User: The target is a DUF5615 domain-containing protein from Betaproteobacteria.

Target sequence: MNLKFKLDENLPEAVRQSLTALGVDAHTVAEEHLAGAPDDKVLRACVAENRVLITLDLDFSDIRAYPPGSHPGIWVLRPARQTFAAIEALVQAGLRLATVERVPGQLWVIDEKRVRIRDGYA

Starting nanobody, numbered sequentially: QVQLQESGGGLVQAGGSLRLSCVASGRTIAGSVTVWFRQAPGKERKFVAAILENITADAESVKGRFTISRDNAKNTVHLQMNSLKPEDTAVYYCHSLGANNDDSYWGKGTQVTVSS

Co-folded model of the target and the binder:
């Protein structure tokens, strides 16, 4: 798996560290001076870098604004509680599913019970 | 060696139901990721649903209509397909990925045809 990730500013830094400990290429928006940037600028950076965006921001689940097929992939996490353990569990579920499902161009909405997948070929 | 065998496909009227089964032999599927894909004629293979240990995944196009489940005692994964539409017509494939990076297996597929 050669997926690369960009983590939105609202994710705990410990999540990025967990990913790098697993050998996963993950950057944060803070490392690239994108903290507080408009959502479309963050996504354009993901497109330019071919990175899947991981975010807690539900605005990225708006398929009219961020059409499936126009980006390398977006994972919107919906944890019941915004703790490290809950967020890490959702990221791990996404990583496991990514071994069997293509990610580019897709929107994944992930919570503790399910991953809902939207692609550009609905 | 691990083998996956799909069954339960067939011809059904729109609005009808089918239950697909994927029986694994050679190893247990507990702890693995099991996925249903489908491929319509002339189209690329598309994700339908998956079951992981504590979570399921489904394509938005089948939300509320298809339910994936696993019976570990029978080493079987099921896909219950309700409110079927002509757009669901495809060959349905079972795919299993084990704990190892390279342990992936595919079934031969089962045809589902939904007539209007």
């Amino acid at each position: 798996m050669n997926l690369k990730f960009k983590l939105d500013e609202n994710l705990p830094e410990a999540v990025r560290q967990s990913l790098t400990a697993l050998g996963v290429d993950a950057h944060t928006v803070a490392e690239e001076h994108l903290a507080g940037a408009p959502d479309d600028k963050v996504l354009r950076a993901c497109v330019a870098e071919n990175r899947v965006l991981i975010t807690l921001d539900l605005d990225f689940s708006d398929i009219r604004a961020y059409p499936p097929g126009s980006h390398p992939g977006i994972w919107v996490l919906r944890p019941a509680r915004q703790t490290f353990a809950a967020i890490e569990a959702l990221v791990q579920a996404g990583l496991r599913l990514a071994t069997v499902e293509r990610v580019p161009g897709q929107l994944w909405v992930i919570d503790e019970k399910r991953v809902r997948i939207r692609d550009g070929y609905a | 060696q691990v083998q996956l065998q799909e069954s339960g496909g067939g011809l059904v009227q729109a609005g009808g139901s089918l239950r697909l089964s994927c029986v694994a032999s050679g190893r247990t599927i507990a702890g693995s990721v099991t996925v249903w894909f489908r491929q319509a004629p002339g189209k690329e293979r598309k994700f339908v649903a998956a079951i992981l240990e504590n979570i399921t995944a489904d394509a938005e196009s089948v939300k509320g209509r298809f339910t994936i489940s696993r019976d570990n005692a029978k080493n079987t994964v099921h896909l219950q397909m309700n409110s079927l539409k002509p757009e669901d017509t495809a060959v349905y494939y079972c795919h299993s990925l084990g704990a190892n990076n390279d342990d992936s297996y595919w079934g031969k597929g089962t045809q589902v045809t939904v007539s209007s």

All structures and binding outcomes here are computed predictions, not measurements.

What does Leu97→Asp do in the nanobody's CDR3?

Model: The leucine rests against target Thr99 and Val100. The variant scores far above the start and becomes the best design so far. Asp97 still touches Val100 and forms a salt bridge with target Arg96, a charge pairing that probably explains the gain. Binder Asp58 also picks up a salt bridge to target Arg116.

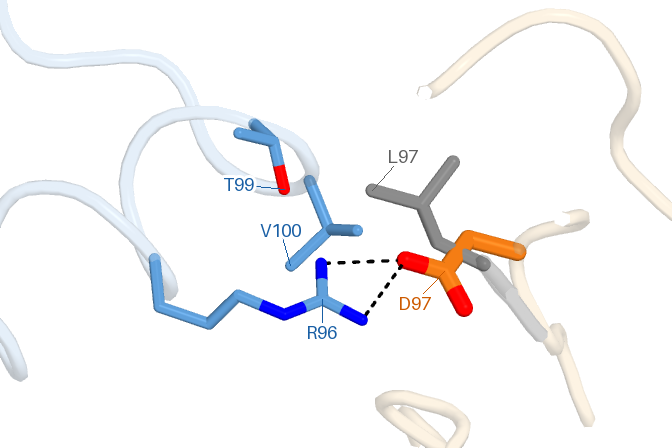
Leu97→Asp beside target Arg96, Thr99 and Val100, with the old side chain gray, the new one orange and target residues blue. Dashes in these pictures mark polar contacts in a single prediction; the text counts only contacts that most of the models share.

User: What about Asn101→Tyr, also in CDR3?

Model: The asparagine only grazes target Arg96 and Thr99. Tyrosine is expected to reduce affinity, so Asn101 stays. The ring finds no lasting contact, apparently giving up a light polar touch for nothing.

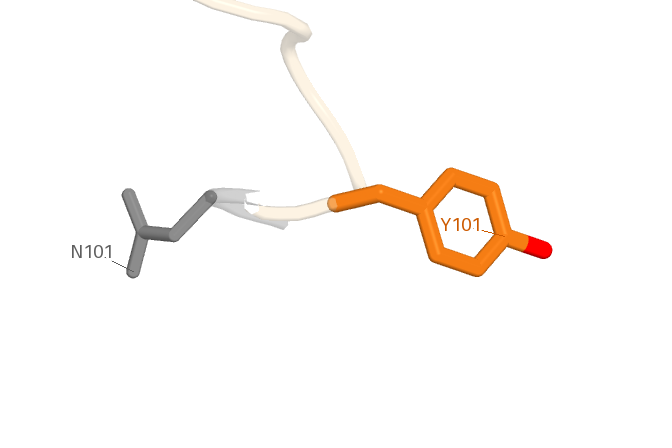
Asn101→Tyr, with the old binder laid onto the new pose and no target residue near enough to draw.

User: And Asp58→Ser in CDR2?

Model: Asp58 makes backbone hydrogen bonds with target Val115 and Ile117, besides its salt bridge to Arg116. The variant scores far below the best design so far and cannot be placed reliably on the target. Serine could offer the same backbone bonds, which suggests that the acidic side chain matters.

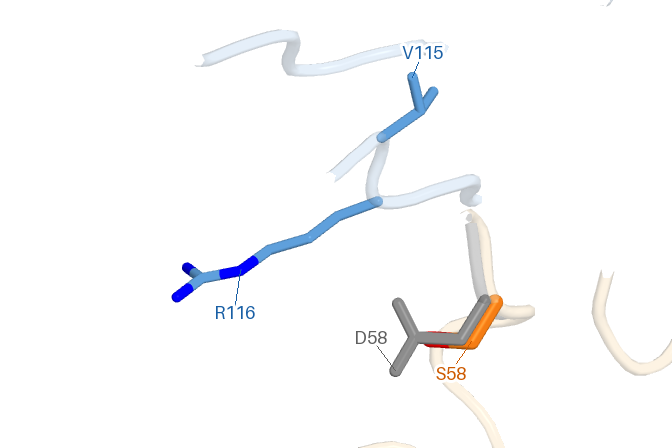
Asp58→Ser near target Val115 and Arg116.

User: How does Asp58→Glu + Asp97→Tyr fare?

Model: These aspartates pair with target Arg116 and Arg96, respectively. The substitutions are expected to reduce affinity greatly, and no dependable binding arrangement emerges. Glutamate keeps the charge but reaches farther, while tyrosine removes it; either could be responsible.

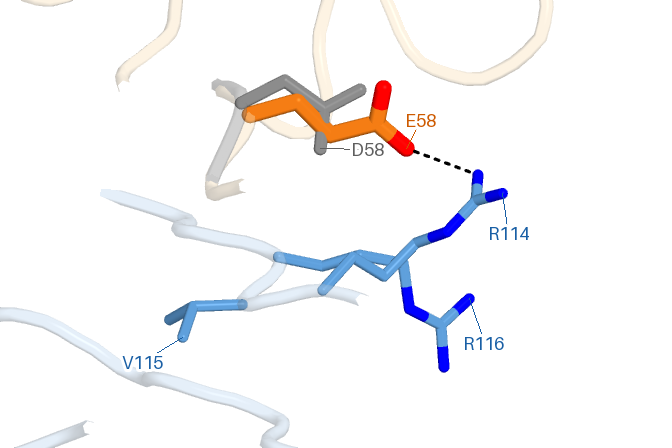
Asp58→Glu near target Arg114, Val115 and Arg116.

User: What happens with Val33→Ile + Ala99→Glu?

Model: Val33, in CDR1, lies against target Arg96 and Val100, while Ala99, in CDR3, has no stable partner. The variant scores about level with the best design so far and is not kept. Ile33 touches the same residues and Glu99 engages nothing. Binder Asp97 loses its salt bridge, and the contacts do not explain why that costs so little.

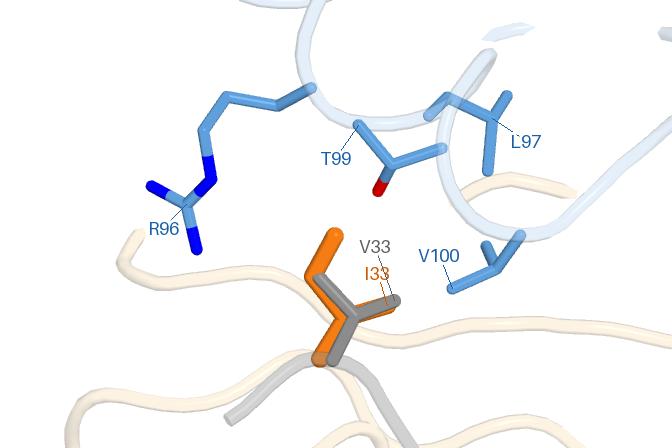
Val33→Ile among target Arg96, Leu97, Thr99 and Val100.

User: And Leu52→Lys + Asp97→Thr?

Model: Leu52, in CDR2, leans on target Arg96 and Leu97, and Asp97 pairs with that same arginine. This variant scores far below the best design so far, with no trustworthy placement. Adding a positive charge near Arg96 while removing a negative one plausibly makes the patch repulsive.

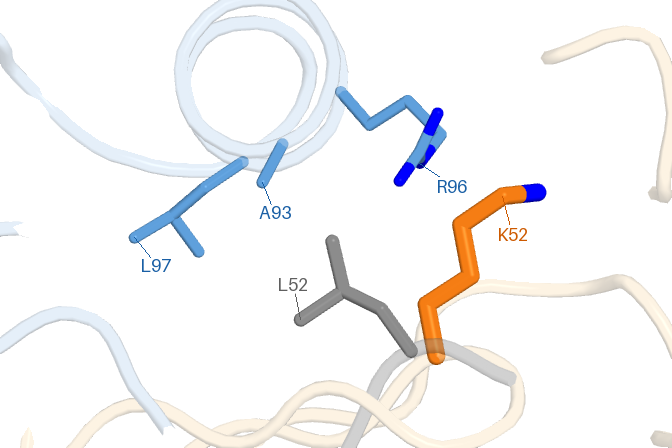
Leu52→Lys near target Ala93, Arg96 and Leu97.

User: What about Ala50→Trp + Ala57→Met in CDR2?

Model: Ala50 just brushes target Leu97, and Ala57 sits against target Leu97 and Val115. A large drop in affinity is expected, and the binding geometry becomes uncertain. There may be too little room for one or both larger side chains.

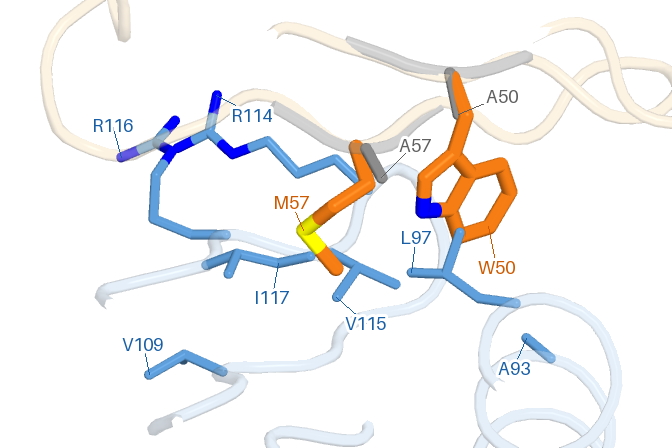
Ala57→Met + Ala50→Trp laid onto the earlier design's pose, near target Leu97, Val115 and Ile117.

User: What does Glu53→Gly + Thr56→Ile do in that loop?

Model: Glu53 has no consistent contact, whereas Thr56 makes backbone hydrogen bonds with target Lys113 and Val115. The pair is expected to enhance affinity and gives the new best design so far. Ile56 keeps those bonds and also lies against target Arg114, while Gly53 remains free. Elsewhere, binder Phe47 reaches target Leu97, and binder Asn101 hydrogen-bonds to Arg96. Isoleucine suits an extended strand and glycine may ease the loop's turn, but their effects are not separated.

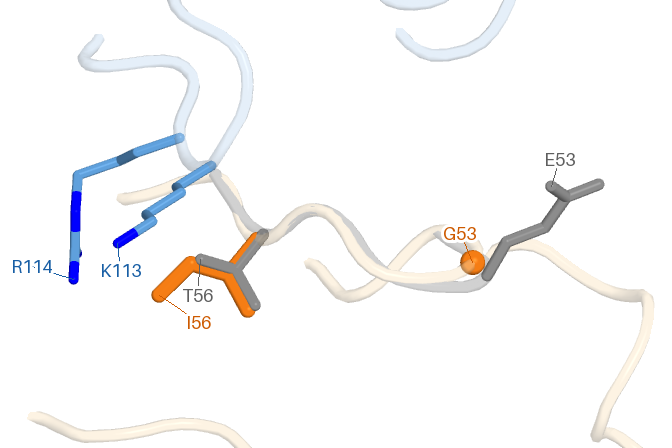
Thr56→Ile + Glu53→Gly with target Lys113 and Arg114.

User: How about Val35→Asp + Ile55→Leu?

Model: Val35, in CDR1, touches target Val100, and Ile55, in CDR2, touches target Arg114. The variant scores far below the best design so far. Asp35 forms a salt bridge with target Arg102 and Leu55 adds target Ala93 and Leu97, but binder Val33 leaves Arg96 and Val100. The new contacts seem to come at the price of disturbing the nonpolar fit around Val100.

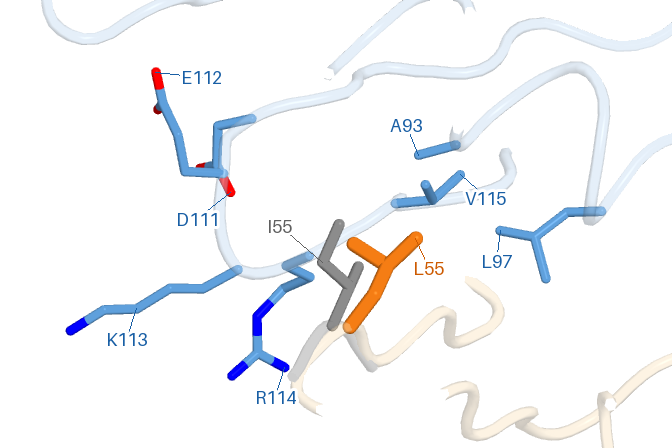
Ile55→Leu among target Ala93, Leu97 and Arg114.

User: And Asp97→Tyr + Asn101→Trp?

Model: Both original residues bond with target Arg96; Asp97 also touches target Val100, and Asn101 target Thr99. Affinity is expected to fall sharply, and the model settles on no reliable complex. The rings probably cannot replace the polar partners that Arg96 loses.

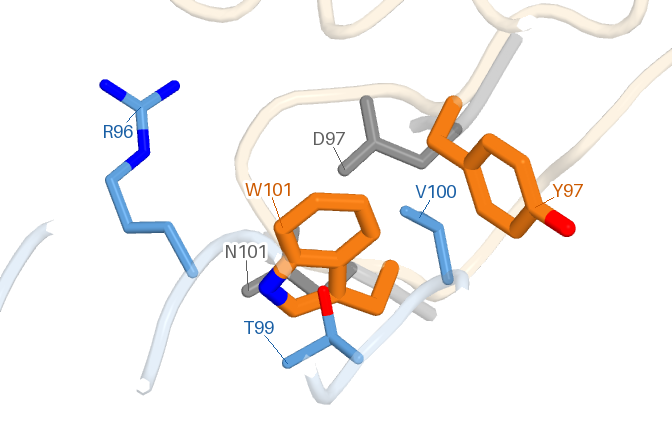
Asn101→Trp + Asp97→Tyr near target Arg96, Thr99 and Val100.

User: What comes of Gly31→Asn + Asp58→Val?

Model: Gly31, in CDR1, skims target Arg96. Asp58 now pairs with target Arg114 and keeps its backbone bonds to Val115 and Ile117. The variant scores far below the best design so far. Val58 retains the backbone bonds and Asn31 gains one to Arg96, but the salt bridge goes, as does binder Asn101's hydrogen bond. As with serine, losing the charge at 58 is a likely cause.

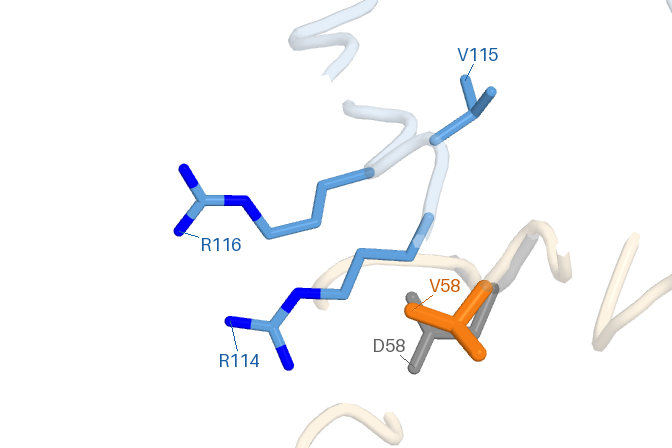
Asp58→Val beside target Arg114, Val115 and Arg116.

User: What does Ala99→Glu do alone?

Model: The alanine has no regular contact with the target. Expected affinity is essentially unchanged, so Ala99 stays. Glutamate finds no partner either, suggesting that an acid must be well placed to help. The contacts of binder Phe47 with target Leu97 and binder Asn101 with Arg96 lapse without evident cost.

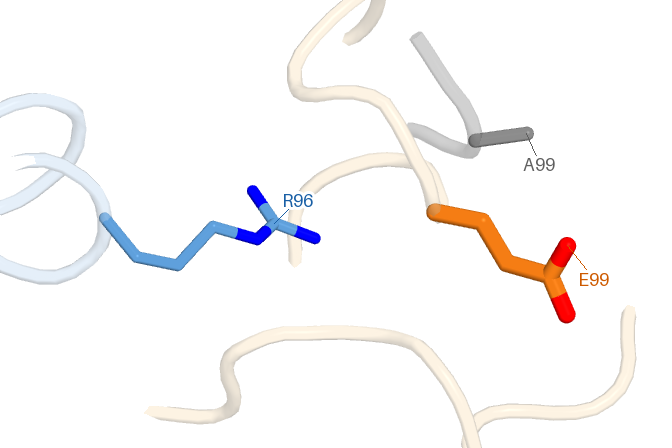
Ala99→Glu with target Arg96.

User: And Ala57→Val + Asn101→Glu?

Model: Ala57 nestles against target Leu97 and Val115, while Asn101 contacts target Arg96 and Thr99. Together the substitutions score below the best design so far. Val57 additionally reaches target Ile117, but binder Phe47 and Leu52 lose target Leu97, and Glu101 holds nothing. The valine may wedge its neighbors away, though the change at 101 could also contribute.

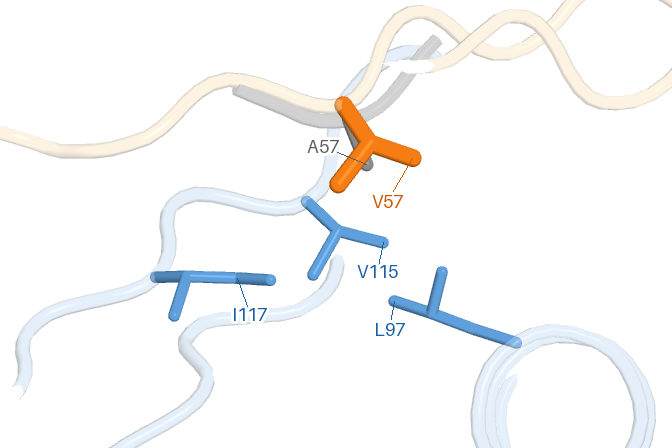
Ala57→Val among target Leu97, Val115 and Ile117.

User: How does Ile55→Gln + Asp97→Ser do?

Model: Ile55 rests on target Arg114, and Asp97 contacts target Arg96 and Val100. This pair is expected to reduce affinity. Gln55 hydrogen-bonds to Arg96 and the backbone of target Glu112, and touches Lys113. Ser97 hardly reaches Val100, however, and binder Val33, Leu52 and Asn101 all lose Arg96. The new hydrogen bonds apparently cannot make up for the salt bridge and its surroundings.

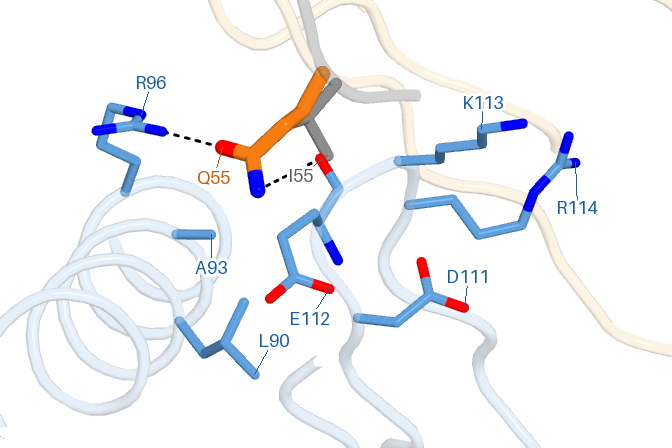
Ile55→Gln near target Arg96, Glu112, Lys113 and Arg114.

User: What about Ile55→Glu + Asp58→Thr?

Model: Both original residues meet target Arg114, the isoleucine by close contact and the aspartate by a salt bridge. The variant scores far below the best design so far, and its position on the target is unresolved. An acid at 55 does not appear to stand in for one at 58, and may itself be unwelcome near target Asp111 and Glu112.

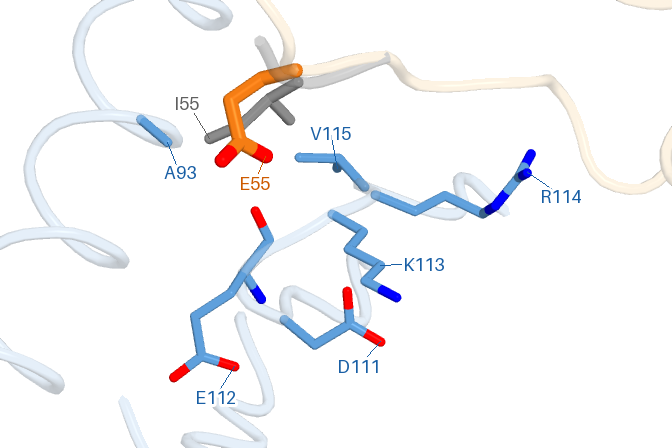
Ile55→Glu laid onto the earlier design's pose, near target Asp111, Glu112, Lys113 and Arg114.

User: And Val33→Ile + Leu52→Phe?

Model: Val33 touches target Arg96 and Val100, and Leu52 touches target Arg96 and Leu97. The variant scores above the best design so far and replaces it. Both keep their partners, with Ile33 adding target Leu97 and Phe52 adding target Ala93, although binder His95 and Asn101 lose their contacts with Val100 and Arg96, respectively. Fuller nonpolar coverage of the helix probably helps. Ile33 brought no gain alongside Glu99, which hints at Phe52 without isolating it.

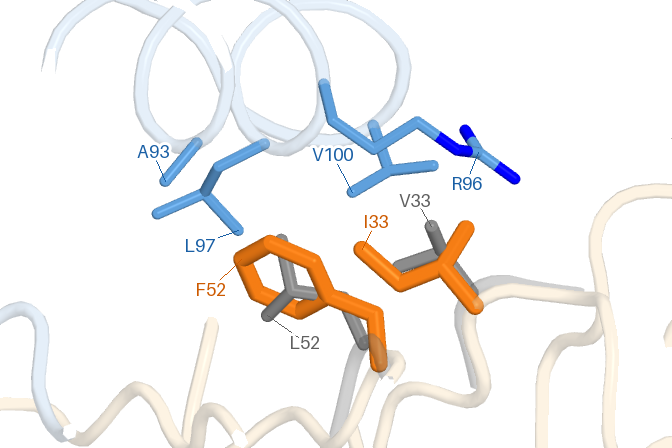
Leu52→Phe + Val33→Ile against target Ala93, Arg96, Leu97 and Val100.

User: What does Asp58→Glu + Asp97→Tyr do on this background?

Model: Asp58 now forms salt bridges with target Arg114 and Arg116, and Asp97 with Arg96. A large reduction in affinity is again expected. Glu58 keeps the backbone bonds and Arg114 but loses Arg116, while Tyr97 trades its salt bridge for contact with target Val100. Binder Ile33, Ala57 and Glu60 also lose contacts. Weaker charge pairing at both sites likely contributes.

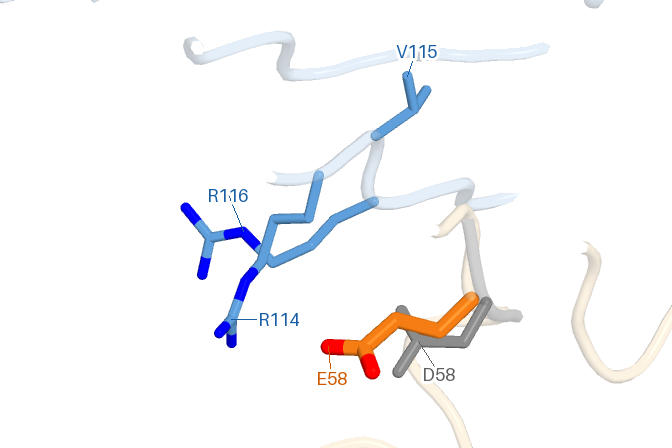
Asp58→Glu beside target Arg114, Val115 and Arg116.

User: Which design is best overall, and what does this target want?

Model: The best carries Val33→Ile + Leu52→Phe + Glu53→Gly + Thr56→Ile + Leu97→Asp. It scores far above the start, with a confidently predicted interface.

Final sequence: QVQLQESGGGLVQAGGSLRLSCVASGRTIAGSITVWFRQAPGKERKFVAAIFGNIIADAESVKGRFTISRDNAKNTVHLQMNSLKPEDTAVYYCHSDGANNDDSYWGKGTQVTVSS

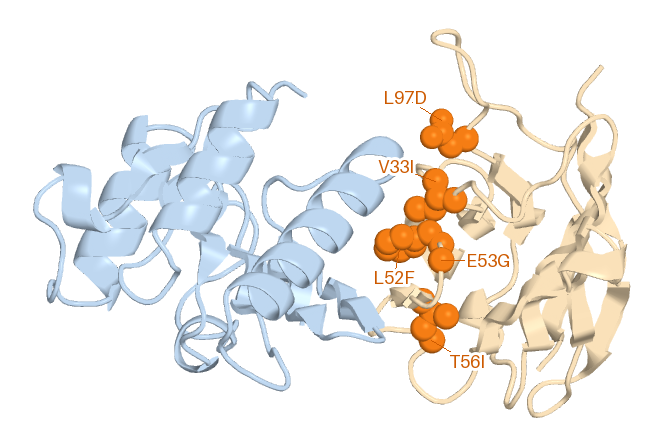
The whole final complex, with the target pale blue, the binder pale orange and side chains that differ from the start as orange spheres.

The predictions favor short acids placed against the target's arginines: binder Asp97 at Arg96, and Asp58 at Arg114 and Arg116, supported by framework Glu60. Every variant replacing either aspartate scores lower, though usually with another substitution present. The backbones of binder residues 56, 58 and 60 run along the target from Lys113 to Ile117, and isoleucines suit 55 and 56, beside Arg114.

Nonpolar side chains are favored over the target helix carrying Ala93, Leu97 and Val100, supplied by binder Ile33, Val35, Phe47 and Phe52, with small alanines at 50 and 57. The predictions argue against extra bulk at those alanines, charges at 35 or 52, and aromatic rings at 97 or 101, while an acid at 99 offers nothing.